Side-chain changes in a minibinder against chorismate mutase

Target, chorismate mutase from Bacillota: MNDLESIRKEIDKVDKEIITLFEKRMDLVKYVVDYKIKNNMKVLDSSRENLIIEKNKNLLQNKEYSQYLEDFFKSLMDISKDIQEKILKENINE

Starting design, a 94-residue minibinder: SREEEIREAKRQIREHLPEVEVQPLGDSASIIDLLTNLVIIVKAAKIIAEEDKELLREIIRVAERINARNRRQGGDPRVREAVEAAIRKVEGLL

In silico complex, binder last:
């Protein structure tokens, strides 16, 4: 019981760090959209997303996590597209 | 200078308008690209405003063709809403 509760407390600490980085990543996505709008730049296509995922998988020390990391970044990118779409719609109506 | 702003705005429209007309409409990445290009075009149209009403009418004609194509391809409401918003904004400049 104490070993499991101790492990759960360590997971909670990791989750707090993940939340901090998640917020930072979402803020950067918003800044990228704003930057592209200001500079009349085009959004890159899905092939660039795959290149980023492969690059991030190569940063792993423990390669058994490779597919889980890929799934994680695909989900993050899908969430990022939803936020990008919302921002772009708001800019059309302004 | 104002003349330089208008020249740049026309260049942006000439660069992006042909692309939006043929932009694929079938997935989220394609829709984000369409939305980005529409934002750029509407921003440029606001700069031009009274200086070239025929170019503004051309933007509206292209946007109407995108809507017709979207209806033939299943009528994605994200595309319809964005294109109609762009039309309203450009029409308001005439």
């Amino acid at each position: 019981m104490n070993d499991l509760e101790s492990i759960r407390k360590e997971i909670d600490k990791v989750d707090k760090e993940i939340i901090t980085l998640f917020e930072k990543r979402m803020d950067l996505v918003k800044y990228v959209v704003d930057y592209k709008i200001k500079n009349n730049m085009k959004v890159l296509d899905s092939s660039r997303e795959n290149l980023i995922i492969e690059k991030n998988k190569n940063l792993l020390q423990n390669k058994e996590y490779s597919q889980y990391l890929e799934d994680f970044f695909k989900s993050l990118m899908d969430i990022s597209k939803d936020i990008q779409e919302k921002i772009l719609k708001e800019n059309i109506n302004e | 200078s104002r003349e330089e702003e208008i020249r740049e705005a026309k260049r942006q429209i000439r660069e992006h308008l042909p692309e939006v007309e043929v932009q694929p409409l079938g997935d989220s990445a394609s829709i984000i690209d369409l939305l980005t290009n529409l934002v750029i075009i509407v921003k440029a149209a606001k700069i031009i405003a009274e200086e070239d009403k025929e170019l503004l009418r051309e933007i509206i004609r292209v946007a109407e063709r995108i809507n017709a194509r979207n209806r033939r391809q299943g009528g994605d409401p994200r595309v319809r809403e964005a294109v109609e918003a762009a039309i309203r904004k450009v029409e308001g400049l005439l």

The site comprises the target's Lys36 to Glu49 stretch, which includes a loop, and its largely helical Lys81 to Glu94 stretch. Binder helix 2 starts across both, with helix 1 beside the loop and helix 4 beside the second stretch. All structures and outcomes here are computed predictions, and none has been tested by experiment. Each step changes binder residues in the running best.

1. I32F and R78M replace an isoleucine lying against target Val43, Lys81 and Leu88 and an arginine salt-bridged to target Glu85. The predicted effect on binding is unfavorable, and the starting design stays. No reliable pose emerges; crowding by the ring or loss of the charge pair could be responsible.

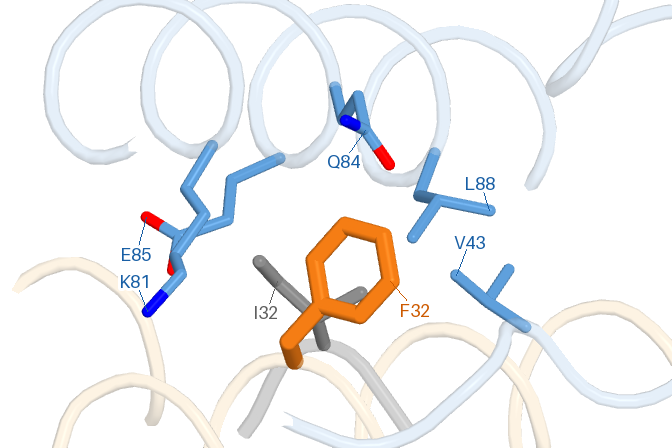
I32F beside target Val43, Lys81 and Leu88, with the old side chain gray, the new one orange and target residues blue. Only one of the repeated predictions is pictured each time, with dashes for its possible hydrogen bonds; some don't hold up in repeat predictions, and the text doesn't count them.

2. H16L, I32V, D33E and V39F come together. Binder His16 rests on target Lys42, the isoleucine sits as before, and binder Asp33 grazes target Val43. Binder Val39 nestles among target Ile37, Leu88, Asn91 and Ile92. With these changes, modelled binding appears greatly diminished. The binder cannot be placed with confidence, perhaps partly because phenylalanine needs more room than valine.

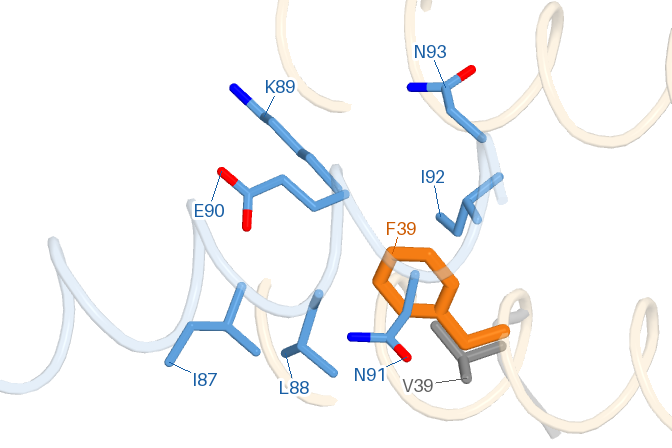
V39F, overlaid on the earlier pose, near target Leu88, Asn91 and Ile92.

3. D33W and V39W put tryptophan at the light contact with target Val43 and in the patch around target Ile37 and Ile92. With both applied, binding is predicted to be sharply reduced. The docking is uncertain, but two bulky rings on one face of helix 2 plausibly hold it off the target.

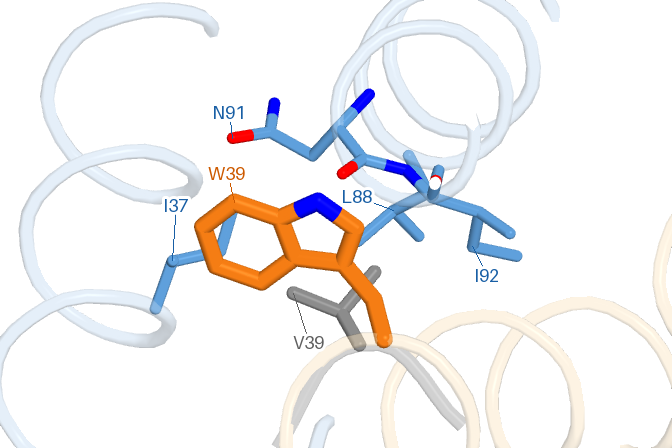
V39W, overlaid on the earlier pose, among target Ile37, Leu88, Asn91 and Ile92.

4. D33E and A82V enlarge residues that only brush target Val43 and Ile92, respectively. The prediction is that the binder may well bind less avidly. Each change is modest, and without a dependable pose the contacts offer no explanation.

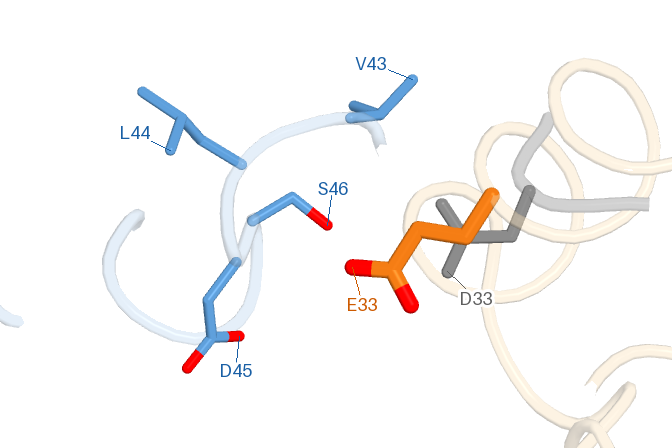
D33E beside target Val43, Leu44, Asp45 and Ser46.

5. K43F and R78Y replace a lysine hydrogen-bonded to the backbone of target Ile37 and the arginine paired with target Glu85. Afterward, the binder is expected to hold on far more loosely than the running best. No clear bound arrangement is found. Trading flexible, positive side chains for rings probably forfeits both polar interactions.

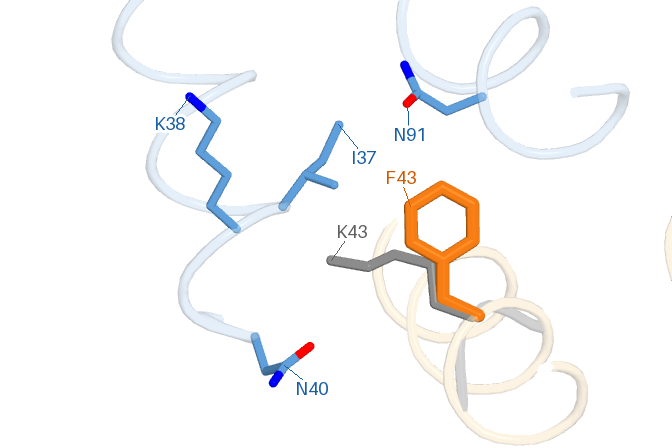
K43F, overlaid on the earlier pose, near target Ile37, Lys38 and Asn40.

6. Q12S, T36F, K43A and K46Y alter residues that touch, in order, target Asn40, Val43, the Ile37 backbone and the Glu94 backbone. The computed call on binding is strongly unfavorable. The placement is unreliable; likely costs are the lost lysine hydrogen bonds and a ring where a small threonine sat.

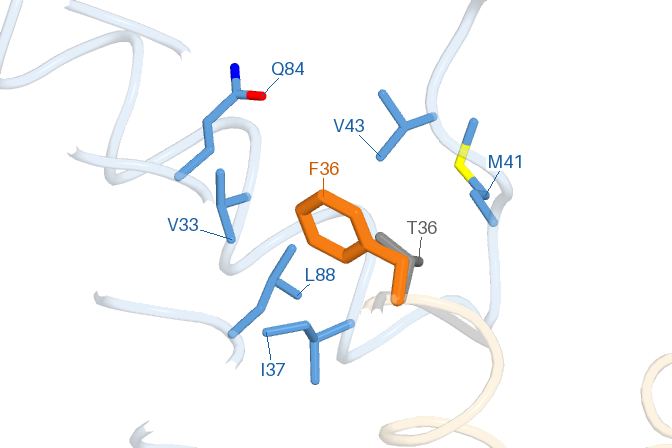
T36F, overlaid on the earlier pose, near target Ile37, Val43 and Leu88.

7. E19L and A82F replace a glutamate salt-bridged to target Lys42 and an alanine that scarcely reaches target Ile92. In their presence, modelled binding appears enhanced, and both are carried forward. Binder Leu19 lies against target Lys42, while binder Phe82 covers target Leu88, Lys89 and Ile92. Binder His16 gains hydrogen bonds to the target backbone at Asn40 and Met41, although binder Lys43 loses its own to target Ile37. Added nonpolar burial is a likely reason, but neither change is tested alone.

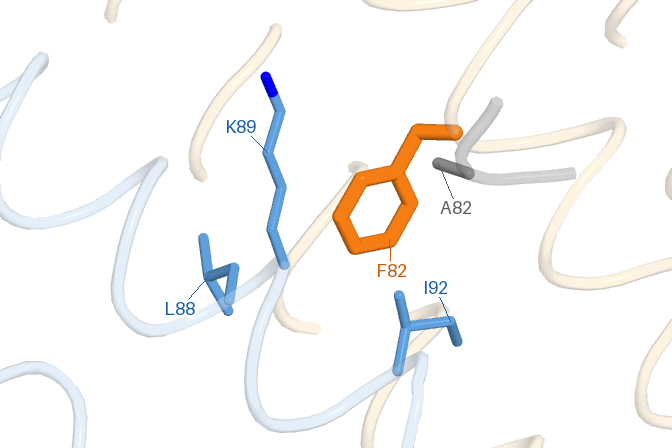
A82F beside target Leu88, Lys89 and Ile92.

8. N37G and F82V remove an asparagine hydrogen-bonded to the backbone of target Val43 and the ring covering target Leu88, Lys89 and Ile92. With these applied, binding is predicted to be reduced. The glycine hardly meets target Val43, and the valine reaches only target Ile92. Valine is probably too short to replace the ring, though the lost hydrogen bond may also matter.

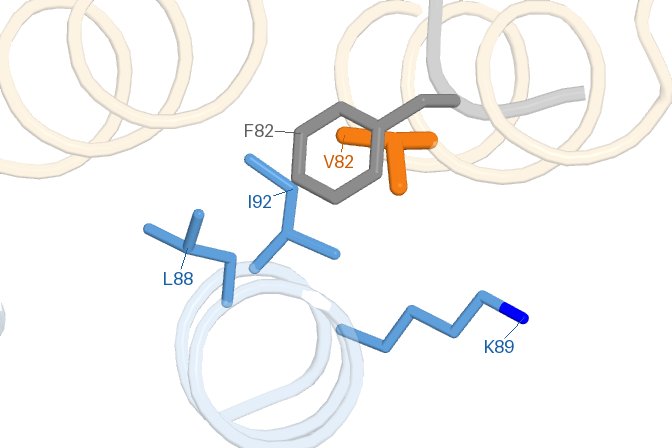
F82V beside target Leu88, Lys89 and Ile92.

9. E15R, V39F, V42I and R78A alter a glutamate on target Lys42, two valines that share target Ile92, and an arginine on target Glu85. The modelled binder may well bind less avidly. Binder Phe39 keeps the valine's partners, so a ring can be accommodated here, but binder Ile42 only skims target Ile92. Binder Arg15 finds no steady partner, and the alanine still meets target Glu85. Helix 1 loses contacts with target Asn40, suggesting that added bulk shifts the binder.

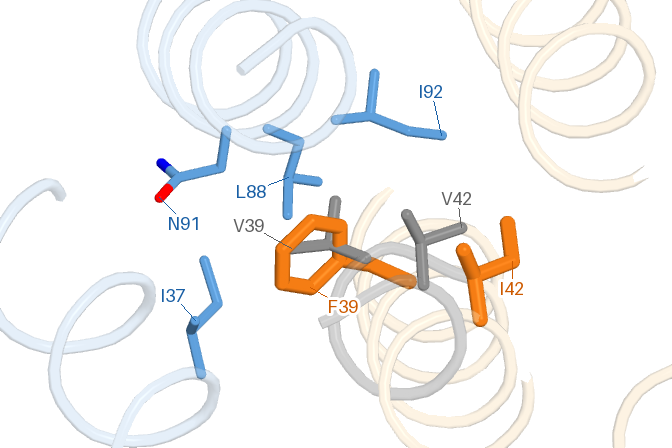
V39F and V42I among target Ile37, Leu88, Asn91 and Ile92.

10. L19P, Q23F, P24L and V39H come together. The first three original residues line target Lys42 to Leu44, with binder Gln23 hydrogen-bonded to the backbone of target Val43; the valine sits between target Ile37 and Ile92. The binder is predicted to hold on much more loosely than the running best. No trustworthy pose results. Proline may disturb helix 1, and polar histidine may suit the valine's largely nonpolar surroundings poorly.

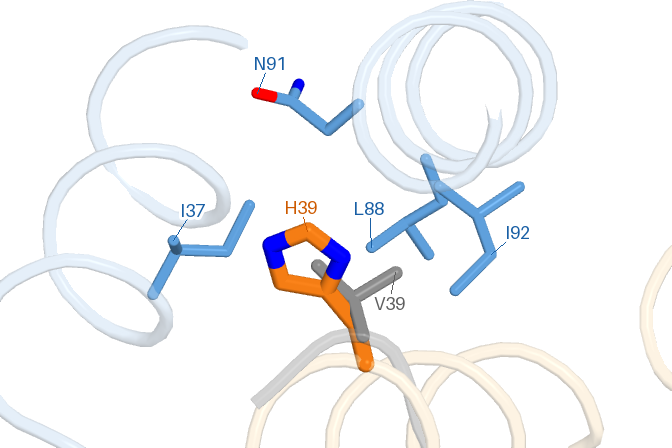
V39H among target Ile37, Leu88, Asn91 and Ile92.

11. D33R and I40Q replace an aspartate against target Val43 and an isoleucine against target Ile37 and Asn40. The computed effect on binding is highly unfavorable. The complex is left ill-defined. Glutamine may weaken nonpolar packing with target Ile37, but its effect cannot be separated from the charge reversal.

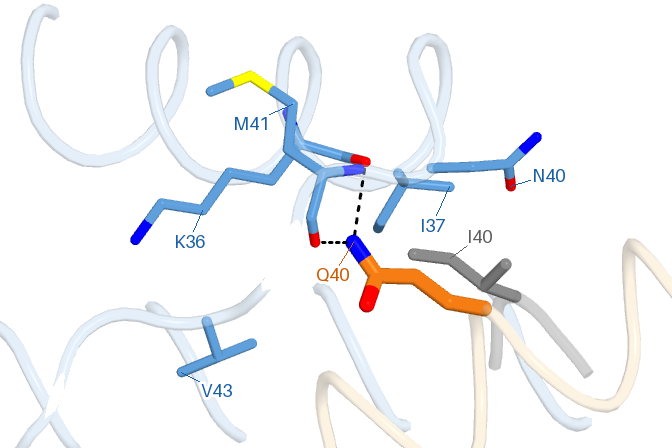
I40Q beside target Lys36, Ile37 and Asn40.

12. Q23H and A29S alter the glutamine that bonds to the backbone of target Val43 and leans on target Leu44, and an alanine just within reach of target Ser46, Glu49 and Lys81. Modelled binding appears essentially unaffected, and neither is kept. Binder Ser29 hydrogen-bonds to target Glu49, while binder His23 merely grazes target Val43. The gained bond may offset the lost one.

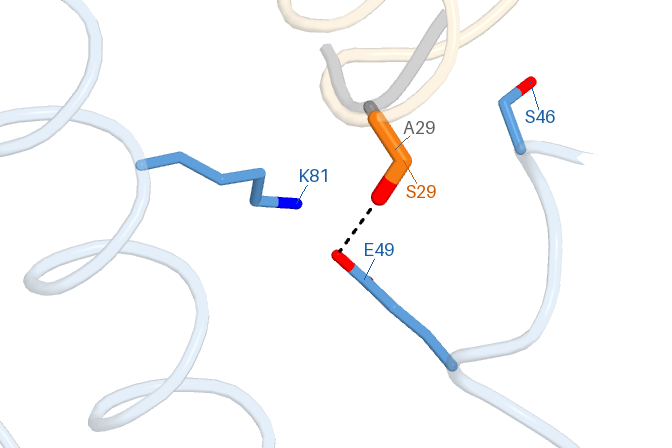
A29S near target Ser46, Glu49 and Lys81.

13. Q23T and K46R replace the same glutamine and the lysine bonded to the backbone of target Glu94. With these applied, binding is predicted to be enhanced, and both join the running best. Binder Thr23 only brushes target Leu44, and binder Arg46 retains the backbone bond. Elsewhere, binder Asp33 bonds to the backbone of target Asp45, and binder Glu81 pairs with target Lys89. The gain may come from these indirect adjustments or from arginine's broader hydrogen-bonding group.

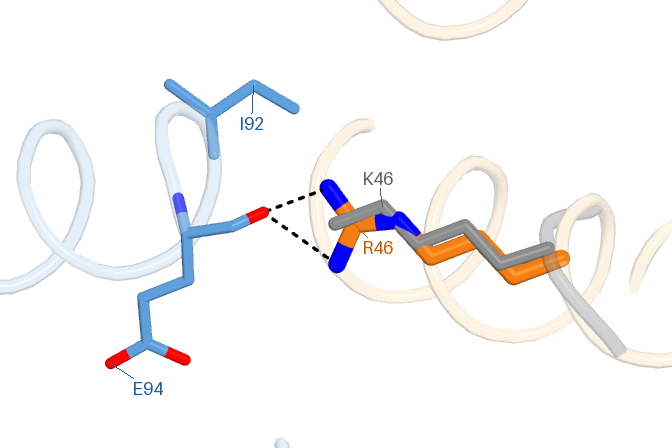
K46R beside target Ile92 and Glu94.

14. V39Q and R78H replace the valine among target Ile37, Leu88, Asn91 and Ile92 and the arginine against target Glu85. The binder is expected to bind far less avidly. Its position is unresolved. Burying an amide among mostly nonpolar side chains is a plausible cost, and histidine lacks arginine's reach.

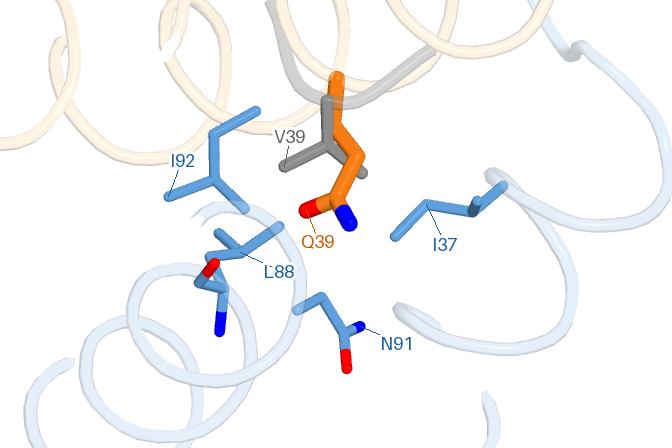
V39Q among target Ile37, Leu88, Asn91 and Ile92.

15. I40S and E81R change the isoleucine on target Ile37 and Asn40 and the glutamate paired with target Lys89. Afterward, the modelled binder holds on far more loosely than the running best. Binder Ser40 hydrogen-bonds to the backbone of target Ile37, and binder Arg81 puts positive charge beside target Lys89. The new bond apparently cannot make up for lost packing and charge repulsion.

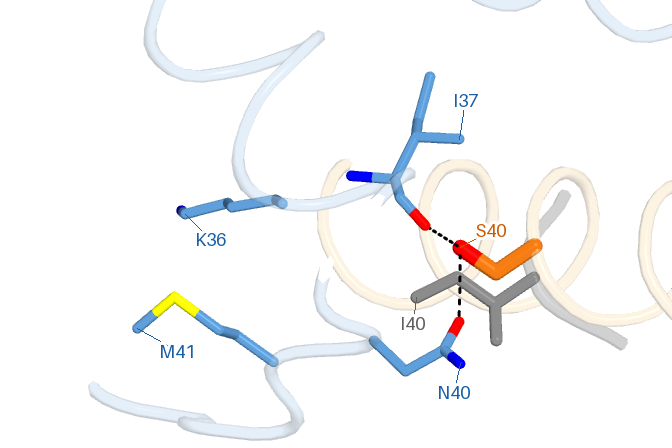
I40S beside target Lys36, Ile37, Asn40 and Met41.

16. H16M and L35F replace the histidine bonded to the target backbone at Asn40 and Met41 and a leucine on target Leu88. The computed call on binding is neutral, so the running best stands. Binder Met16 keeps only the histidine's contact with target Lys42, while binder Phe35 spans target Glu85 and Leu88. Wider packing may balance the lost hydrogen bonds.

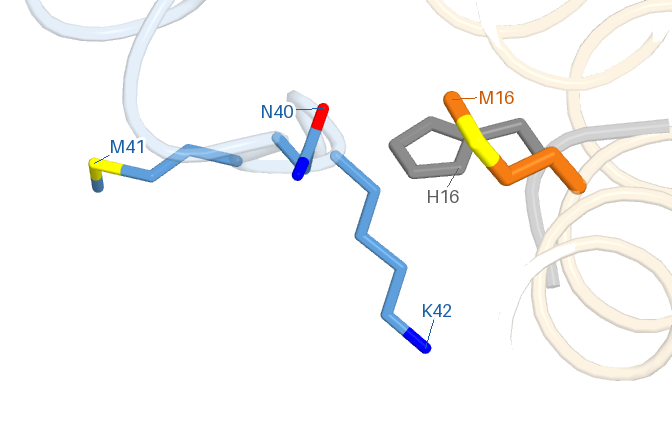
H16M beside target Asn40, Met41 and Lys42.

17. L35F and A63L change that same leucine on target Leu88 and a helix 3 alanine with no steady target contact. In their presence, predicted binding appears enhanced, and both are kept. Binder Phe35 again spans target Glu85 and Leu88, and binder Lys43 now hydrogen-bonds to target Asn40 and the backbone of target Ile37. The ring may pay off when binder His16 is retained, though binder Leu63, still without a target partner, could help through the fold.

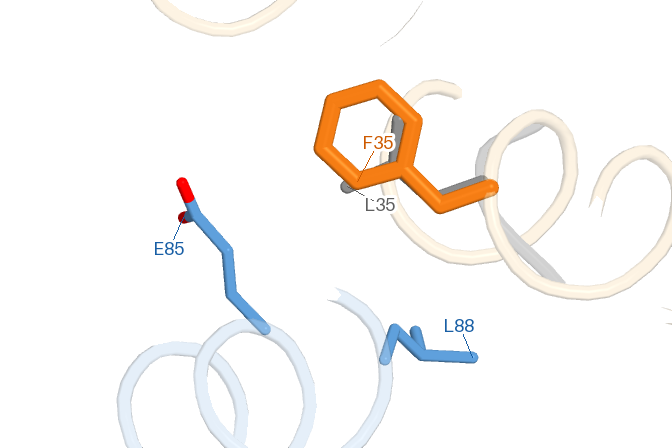
L35F beside target Glu85 and Leu88.

18. A29S, D33E, N37G and A44L all lie in helix 2. Binder Ala29 skims target Glu49 and Lys81, and binder Asp33 bonds to the backbone of target Asp45, close to its like charge. Binder Asn37 bonds to the backbone of target Val43, and binder Ala44 has no steady partner. With these applied, binding is predicted to be enhanced, and all are carried forward. The serine hydrogen-bonds to target Glu49 and the glutamate forms a salt bridge with target Lys36, while the glycine and leucine make only glancing contacts. Exchanging repulsion for attraction is a plausible reason. However, D33E and N37G also appear in earlier rejected sets, so any benefit probably depends on the surrounding residues.

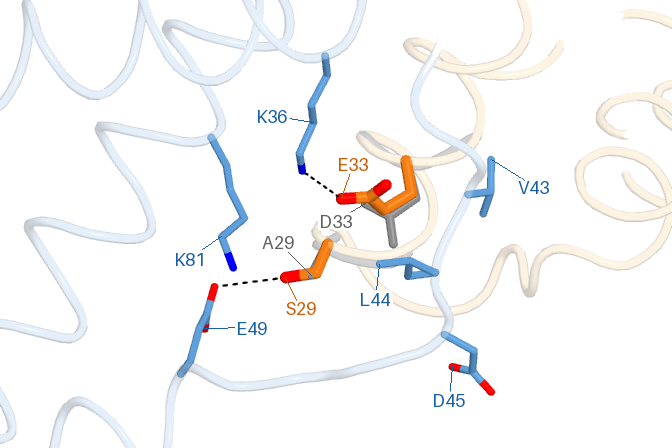
D33E and A29S near target Lys36, Asp45 and Glu49.

19. I32R and K89Y replace an isoleucine against target Lys81, Gln84, Glu85 and Leu88 and a lysine bonded to the target backbone at Asn93 and Glu94. The binder is predicted to bind much less avidly. Binder Arg32 engages only target Gln84, with a hydrogen bond, and binder Tyr89 rests on target Ile92 and Glu94 without the backbone bonds. Binder Ser29 also loses its bond to target Glu49. The new contacts seem a poor substitute for the broad packing and polar anchoring given up.

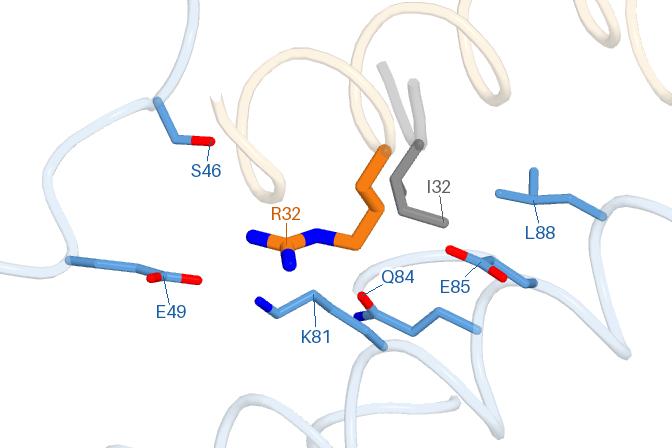
I32R near target Lys81, Gln84, Glu85 and Leu88.

The overall best is the design from step 18, predicted to bind far better than the start. It carries E19L, Q23T, A29S, D33E, L35F, N37G, A44L, K46R, A63L and A82F.

Final design: SREEEIREAKRQIREHLPLVEVTPLGDSSSIIELFTGLVIIVKLARIIAEEDKELLREIIRVLERINARNRRQGGDPRVREFVEAAIRKVEGLL

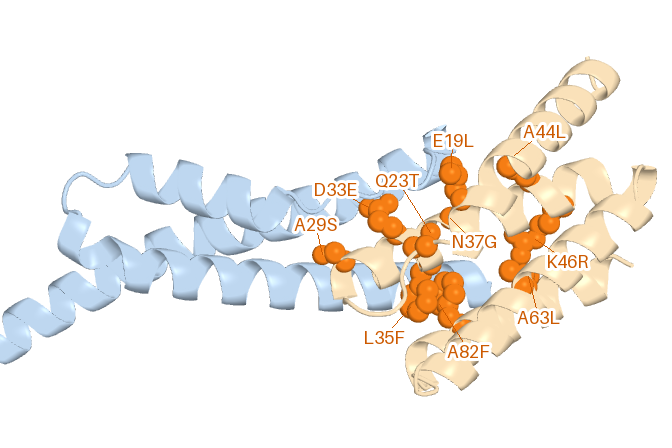
The whole final complex, with the target pale blue, the binder pale orange and side chains that differ from the start as orange spheres.

Against this target, the predictions favor a nonpolar center over target Ile37, Leu88 and Ile92. Branched aliphatic side chains at binder positions 32, 39, 40 and 42 supply it, and phenylalanines at binder positions 35 and 82 extend it along the target helix. Binder Leu19 adds packing against target Lys42.

Around that center, they favor polar side chains with specific partners. Binder His16, Lys43, Arg46 and Lys89 hydrogen-bond to the target backbone. Binder Ser29, Glu33 and Arg78 complement target Glu49, Lys36 and Glu85, respectively.

They disfavor larger or polar residues at binder position 39, polar replacements at 32 and 40, loss of the positive side chains at 43, 78 and 89, and positive charge facing target Lys89. Because every step combines changes, these preferences are inferences from sets of changes, with no single substitution isolated.